# Fitting a nanobody to a glutaredoxin surface

The site on this Methanomicrobiaceae glutaredoxin poses a mixed chemical problem. Leucines and aromatic rings lie among charged side chains and loop backbone, so a binder must cover greasy surface while leaving polar groups with partners, whether protein or water.

The target sequence is: MEFTHIEGDGHIAVTLFSLSTCGHCKRTKAFLEENGVAYDYIDVDLLDGDTLTEVYDLVKTYNPRGSFPTLVIGERKTVIVGDRLDEIASALELAV

The starting nanobody is: EVQLVESGGGLVQAGGSLRLSCVASGIGADMYAMAWYRQPPGNERDWVATILEAATRYADSVKGRFTVSRDNAKNTLYLQMNSLEPEDTATYYCWDLFRRIWGQGTLVTVSS

The two are predicted to dock like this:
């Protein structure tokens, strides 16, 4: 499976499972980029059917509801579901 | 447990239209992450379309002719098939990506 990398300050690994048409996902991407955070993302809805099923199974291992966005942060795999920007800022130790 | 039942298949002439339905039943049934597949006679099951939340995606062979949609109140997934071609002849299946379950299938035959 192939992630898209966005350049930024990358002390903490950030992985985003998103849908290309999802407003909450777009707000999460915009927030990360506005704060200069390096992250990797995959737009799950753009995958071929069988590949989509495999990646969706992976999403469910982090987020049993299988909803988007699902953000995975750091070695301990802190999971934030939804565009909860305050929680994201806190987990990444961003100045507010 | 959730069960999926397809309907709406039948015989149609080339250029015609059909609407397939897939009804989900059982405790916890929903249509959040669903797909349509089809199995032409003597061939493997091929992906047709996916609906994931509000996002839709289509195989190139059906783009512009087929539309996937759903009615969450009825737990029903639809496939509107227009401009049908003989190559669209297949048994059509709905697939629940979340629960990984198949429906029983509905046969579509497109005659020239």
């Amino acid at each position: 499976m192939e992630f898209t990398h966005i350049e930024g300050d990358g002390h903490i690994a950030v992985t985003l499972f998103s849908l290309s048409t999802c407003g909450h996902c777009k707000r999460t991407k915009a927030f990360l980029e506005e704060n200069g955070v390096a992250y990797d993302y995959i737009d799950v809805d753009l995958l071929d059917g069988d590949t989509l099923t495999e990646v969706y199974d992976l999403v469910k291992t982090y987020n049993p509801r299988g909803s988007f966005p699902t953000l995975v942060i750091g070695e301990r795999k802190t999971v934030i579901v939804g565009d909860r920007l305050d929680e994201i800022a806190s987990a990444l130790e961003l100045a507010v | 447990e959730v069960q999926l039942v397809e309907s709406g298949g039948g015989l149609v002439q080339a250029g015609g239209s059909l609407r397939l339905s897939c009804v989900a039943s059982g405790i916890g049934a929903d249509m959040y992450a669903m797909a349509w597949y089809r199995q032409p006679p003597g061939n493997e099951r091929d992906w047709v379309a996916t609906i994931l939340e509000a996002a839709t995606r289509y195989a190139d062979s059906v783009k512009g002719r087929f539309t996937v949609s759903r009615d969450n109140a009825k737990n029903t997934l639809y496939l509107q098939m227009n401009s049908l071609e003989p190559e669209d002849t297949a048994t059509y299946y709905c697939w629940d990506l979340f629960r990984r379950i198949w429906g029983q299938g509905t046969l579509v035959t497109v005659s020239s």

All structures here are computed, and every verdict reflects a predicted interface rather than a measured affinity. Numbering runs sequentially along each chain, without an antibody numbering scheme.

In the starting model, the nanobody's CDR2 lies against target L19, F68 and the stretch from D45 to D48. Its CDR3 meets the helix carrying target L52, Y56, D57 and K60, while CDR1 also reaches Y56. Each trial mutates the incumbent, the best design so far. Mutations are always in the nanobody.

## Trial 1: L52->I/R57->L

The CDR2 pair L52->I/R57->L scores below the incumbent. Binder L52 rests against target L19, Y56 and F68, while binder R57 hydrogen-bonds to the backbone of target L46 and pairs with D48. The variant has no reliable placement. Leucine cannot supply those polar bonds and isoleucine branches differently, so either could be responsible.

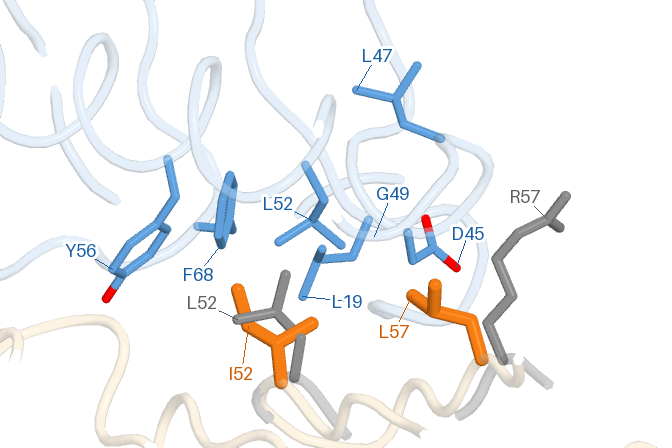
L52->I/R57->L near target L19, L47, Y56 and F68, with old side chains gray, new ones orange and target residues blue. Only one of the repeated predictions is pictured each time, with dashes for its possible hydrogen bonds; the text counts only contacts that most of the models share.

## Trial 2: A33->V/R57->P

With A33->V/R57->P, the design scores far below the incumbent, and its pose is uncertain. Valine adds bulk where CDR1's alanine touches target Y56. Proline removes arginine's bonds to the target loop and constrains the CDR2 backbone. Both are plausible costs, but the trial cannot separate them.

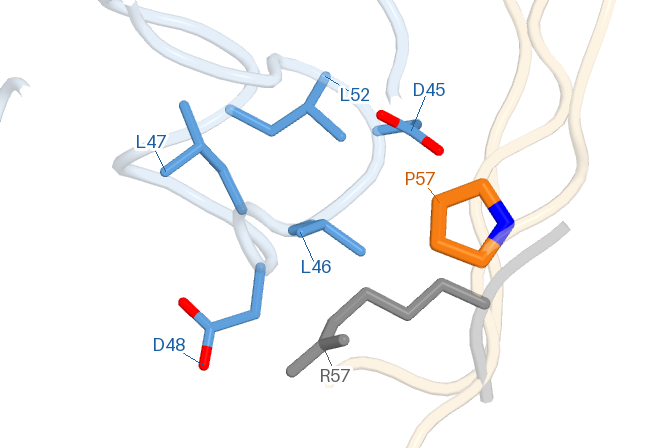
R57->P beside target D45, L46, L47 and D48.

## Trial 3: Y32->R/L97->I

Y32->R/L97->I scores far below the incumbent. CDR1's Y32 only grazes target Y56 and the G66 to F68 loop, whereas CDR3's L97 nestles against target L52 and Y56. With no dependable model of the variant, suspicion leans toward position 97, which has more packing to lose.

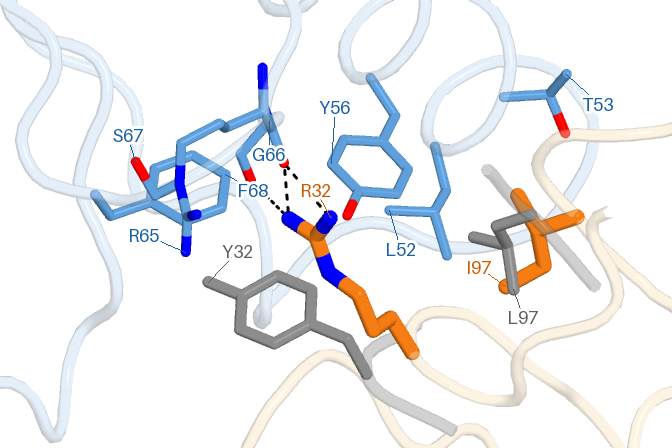
Y32->R/L97->I with target L52, Y56, R65 and F68.

## Trial 4: L52->F

On its own, L52->F scores far below the incumbent. The leucine's contacts with target L19, Y56 and F68 give way to an unsettled pose. Phenylalanine is also hydrophobic, so the likely difficulty is fitting a larger, rigid ring among those neighbours.

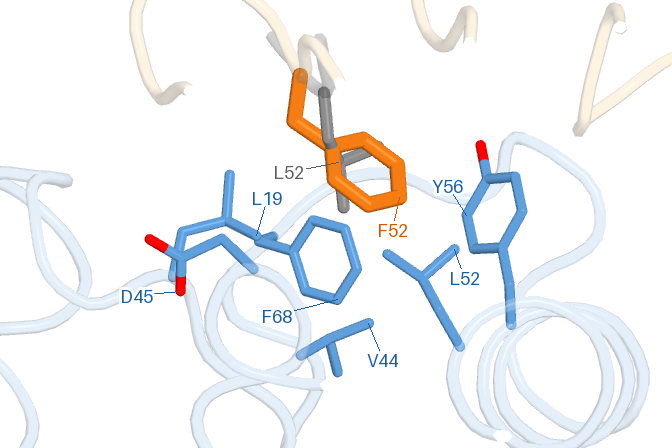
L52->F among target L19, V44, Y56 and F68.

## Trial 5: Y32->R/A54->G

Y32->R/A54->G scores above the incumbent and replaces it. Where tyrosine only brushed the target, arginine hydrogen-bonds to the backbone of target R65, a job suited to its long reach and donor groups. CDR2 position 54 makes no lasting target contact with either residue, although glycine could ease the loop's turn. Neither mutation can take sole credit, but both carry forward.

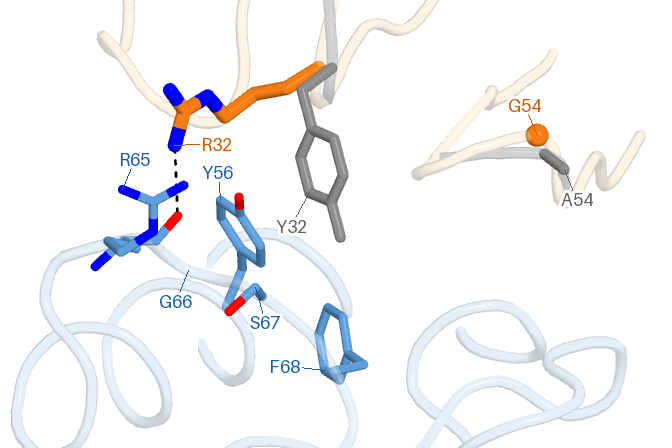
Y32->R/A54->G near target Y56 and the loop from R65 to F68.

## Trial 6: R100->Y

The CDR3 mutation R100->Y scores below the incumbent. Arginine forms a salt bridge with target D57. Tyrosine still lies against D57 and hydrogen-bonds to it and to target K60, while binder L97 gains a backbone hydrogen bond to K60. These neutral bonds apparently do not repay the lost charge pairing.

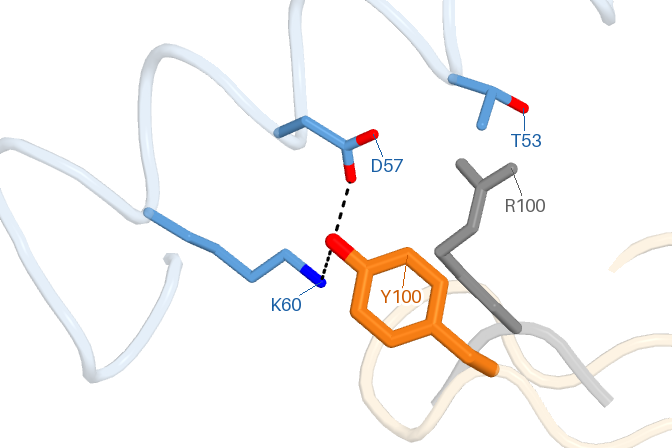
R100->Y beside target T53, D57 and K60.

## Trial 7: L97->V

L97->V leaves the design scoring far below the incumbent. Leucine contacts target L52, but the valine variant cannot be placed with confidence. Valine is shorter and, like the isoleucine of trial 3, branches next to the backbone. Leucine's reach and shape therefore seem to matter as well as its hydrophobicity.

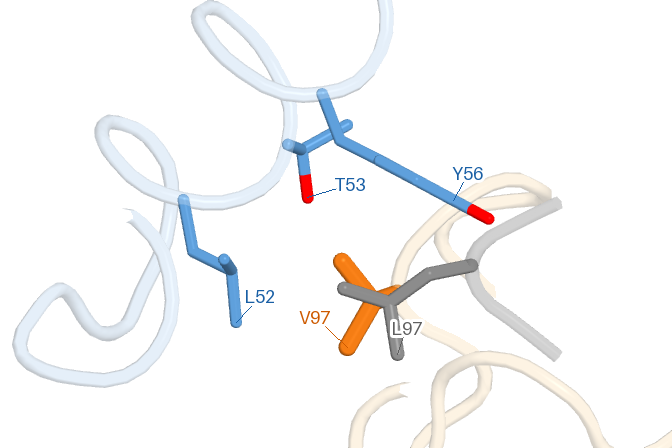
L97->V facing target L52, T53 and Y56.

## Trial 8: R57->N/R100->K

Together, R57->N/R100->K score above the incumbent, and both are retained. Binder position 57 gives up its salt bridge with target D48, but asparagine hydrogen-bonds to the backbone of D45, L46 and L47, where arginine bonded only to that of L46. A compact amide, able to donate and accept, suits exposed peptide groups. Binder K100 preserves the salt bridge with target D57. The new backbone bonds are an attractive explanation, though lysine may contribute too.

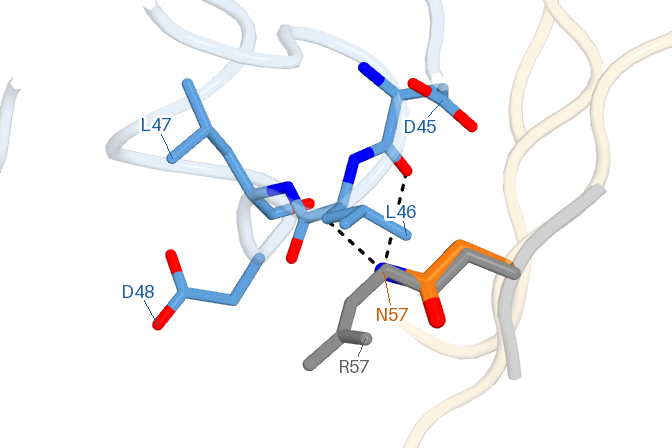
R57->N against target D45, L46, L47 and D48.

## Trial 9: A55->S/F98->T

A55->S/F98->T scores far below the incumbent. Before, CDR2's A55 touches target D45, and CDR3's F98 lies against Y56, K60 and R65, with a backbone hydrogen bond to K60. Afterwards the nanobody docks differently: its S55 skims target Y56 and R65 to S67, while its T98 meets target G49 and L52, bonding to G49 backbone to backbone. One or both original residues probably help set the orientation.

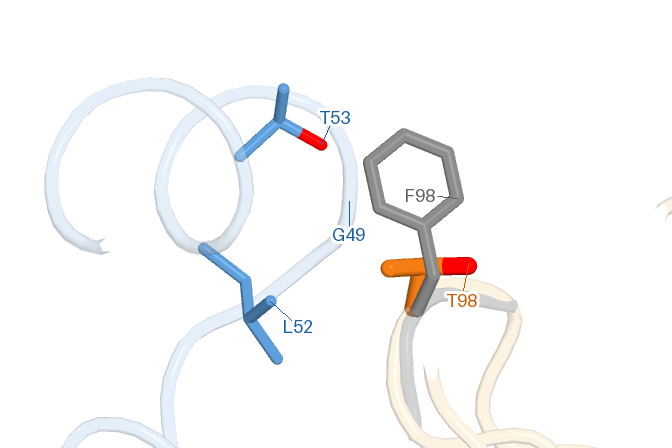
F98->T near target G49, L52 and T53, with the old binder laid onto the new pose.

## Trial 10: E53->F/F98->W

The double mutant E53->F/F98->W scores far below the incumbent and yields no trustworthy complex. CDR2's E53 contacts target L19 and hydrogen-bonds to the F68 backbone, a bond phenylalanine's side chain cannot make. Tryptophan keeps position 98 aromatic but may crowd target Y56, K60 and R65. Either could explain the drop.

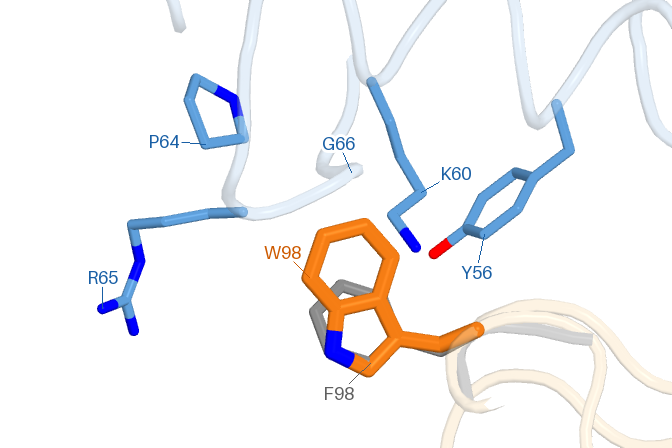
F98->W near target Y56, K60 and R65, with the variant laid onto the incumbent's pose.

## Trial 11: R32->K/L52->F

R32->K/L52->F scores far below the incumbent, with the binding mode unresolved. In the current incumbent, binder R32 only brushes target R65, while binder L52 is surrounded by target L19, V44, Y56 and F68. Phenylalanine alone caused a large drop in trial 4, so it is the likelier cause, and little can be concluded about lysine.

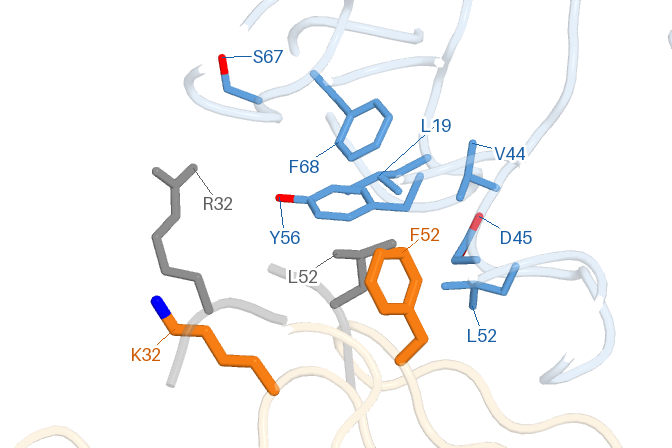
R32->K/L52->F with target L19, V44, Y56 and F68.

## Trial 12: A55->L/N57->S

Introducing A55->L/N57->S gives a design that scores far below the incumbent. Leucine puts a bulky hydrocarbon where alanine meets target D45, and serine is probably too short to reproduce asparagine's bonds along the D45 to L47 backbone. No convincing pose emerges to distinguish these possibilities.

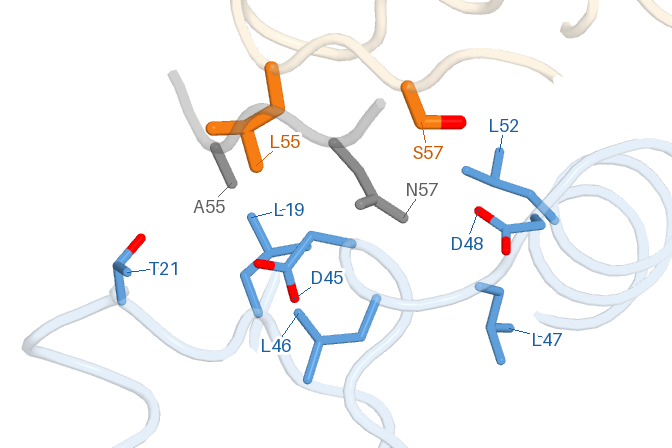
A55->L/N57->S near target L19, T21 and D45 to D48.

## Trial 13: R32->D/N57->R

R32->D/N57->R scores below the incumbent. Aspartate at 32 loses even the light contact with target R65, despite their opposite charges. Arginine at 57 recovers the salt bridge with target D48, but its backbone bonding shrinks to L46 alone. This fits a preference for asparagine, although the change at 32 clouds the comparison.

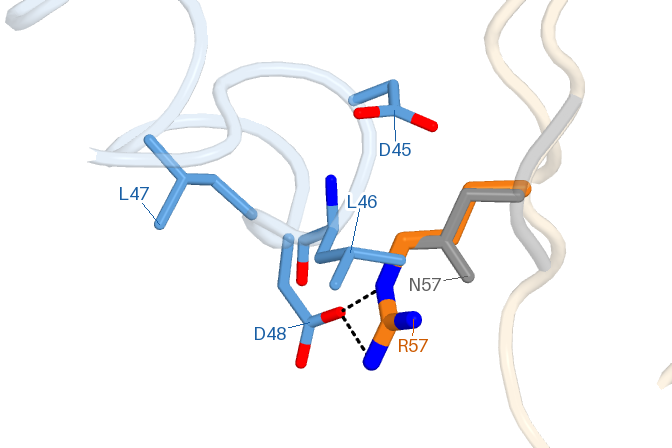
N57->R alongside target D45, L46, L47 and D48.

## Trial 14: A55->G

The single mutation A55->G scores far below the incumbent. Alanine sits against target D45, whereas glycine only skims D45 and T21. The effects spread: binder L52 loses target F68, and binder N57 loses its bond to the D45 backbone. Alanine's methyl group may both fill a small space and steady CDR2.

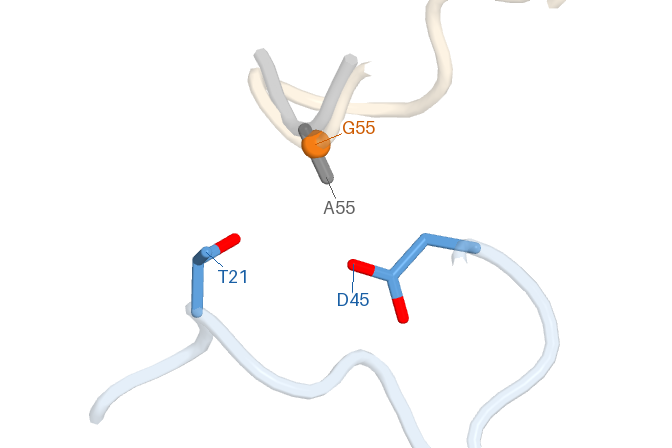
A55->G next to target T21 and D45.

## Trial 15: F98->L

F98->L scores far below the incumbent, and the docking becomes uncertain. Leucine remains hydrophobic but lacks the flat ring that lies against target Y56, K60 and R65, a setting well suited to an aromatic face. With the threonine and tryptophan variants in mind, this suggests that both ring and size matter.

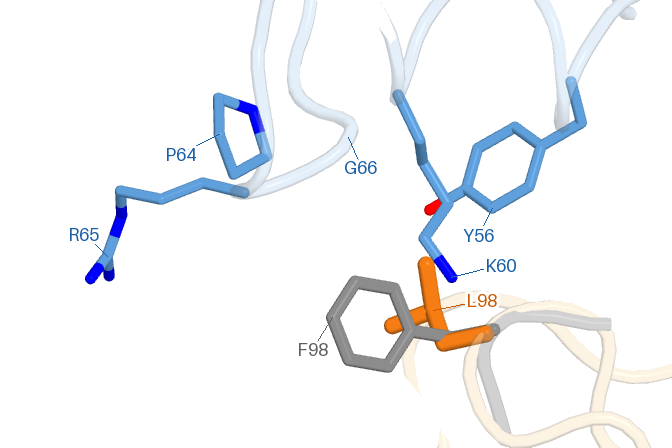
F98->L near target Y56, K60 and R65, with the variant laid onto the incumbent's pose.

## Trial 16: A55->T

With A55->T, the design scores below the incumbent. Threonine keeps alanine's contact with target D45 and adds hydrogen bonds to T21 and D45, while binder L52 also reaches D45. However, binder N57 loses its bond to the D45 backbone, as it did with glycine. The branched side chain may disturb its neighbour enough to outweigh its own new bonds.

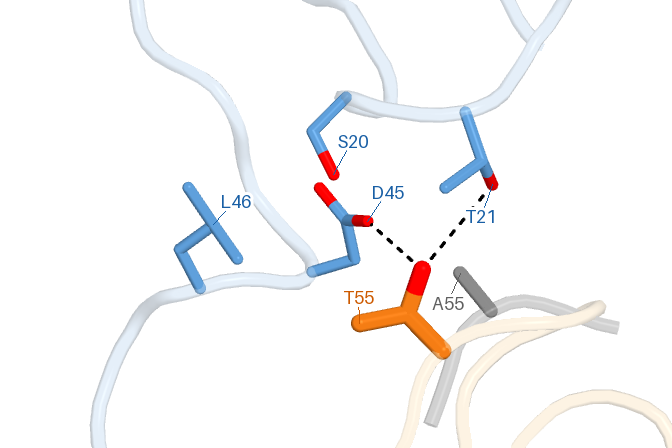
A55->T beside target S20, T21, D45 and L46.

## Trial 17: A55->K/L97->W

The combination A55->K/L97->W scores far below the incumbent and has no well-defined pose. Lysine could in principle pair with target D45, but it is much longer than alanine. Tryptophan is likewise much larger than the leucine fitted against target L52 and Y56. Crowding at either position is plausible.

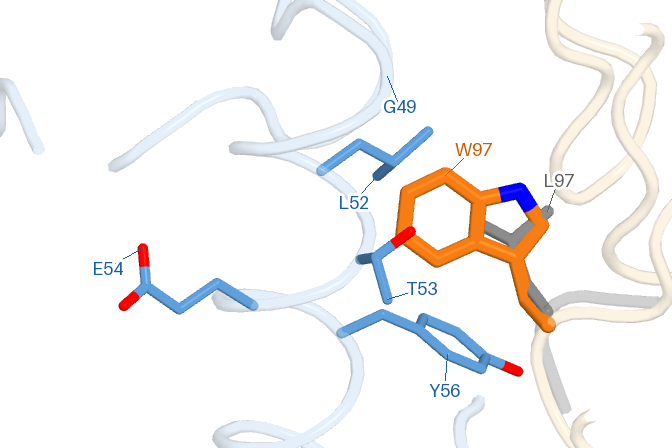
L97->W near target L52, T53 and Y56, with the variant laid onto the incumbent's pose.

## Trial 18: A33->S

A33->S scores above the incumbent and takes its place. Serine keeps alanine's contact with target Y56 and adds a hydrogen bond to it with little extra bulk, which probably explains the gain. CDR2 also adjusts: binder L52 gains target D45 but loses F68, A55 gains target L19, and N57 loses its bond to the target L47 backbone.

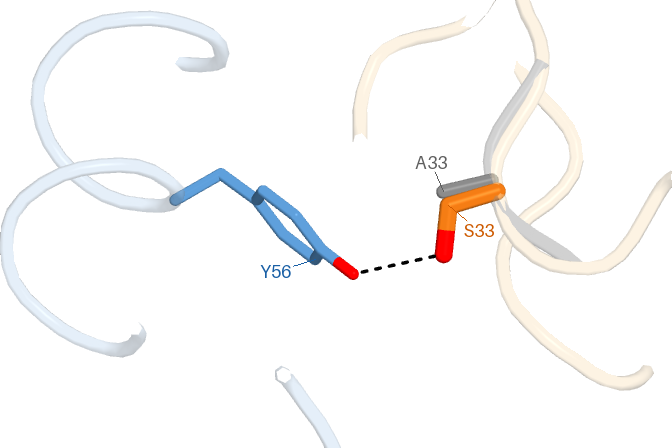
A33->S beside target Y56.

## What this target wants from a binder

The best design carries Y32->R/A33->S/A54->G/R57->N/R100->K. It scores far above the starting nanobody, and its interface is predicted with confidence.

Its sequence is: EVQLVESGGGLVQAGGSLRLSCVASGIGADMRSMAWYRQPPGNERDWVATILEGATNYADSVKGRFTVSRDNAKNTLYLQMNSLEPEDTATYYCWDLFRKIWGQGTLVTVSS

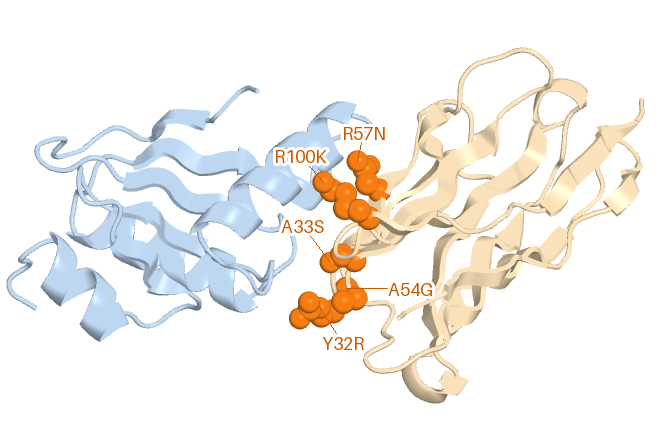
The final complex, with the target pale blue, the binder pale orange and side chains that differ from the start as orange spheres.

The predictions favor a closely fitted hydrophobic centre around target Y56. On the binder, that means leucine at 52 against target L19, V44 and Y56, leucine at 97 against target L52, T53 and Y56, and phenylalanine at 98 against target Y56, K60 and R65. Alanine suits position 55, beside target L19 and D45. Every variant that alters one of these four scores lower.

Around that centre, the models favor polar groups of the right reach: serine at 33 for target Y56, asparagine at 57 for the D45 and L46 backbone, and a positive charge at 100 for target D57. Binder R32 and E53 bond to the backbone of target R65 and F68 respectively, although their individual value, like that of G54, is not isolated.

The predictions argue against resizing or rebranching the central side chains, removing the methyl group at 55, or giving up the charge at 100. An added hydrogen bond appears to help when it preserves the local fit, as at 33, but is not enough when it comes with a lost salt bridge or a disturbed neighbour.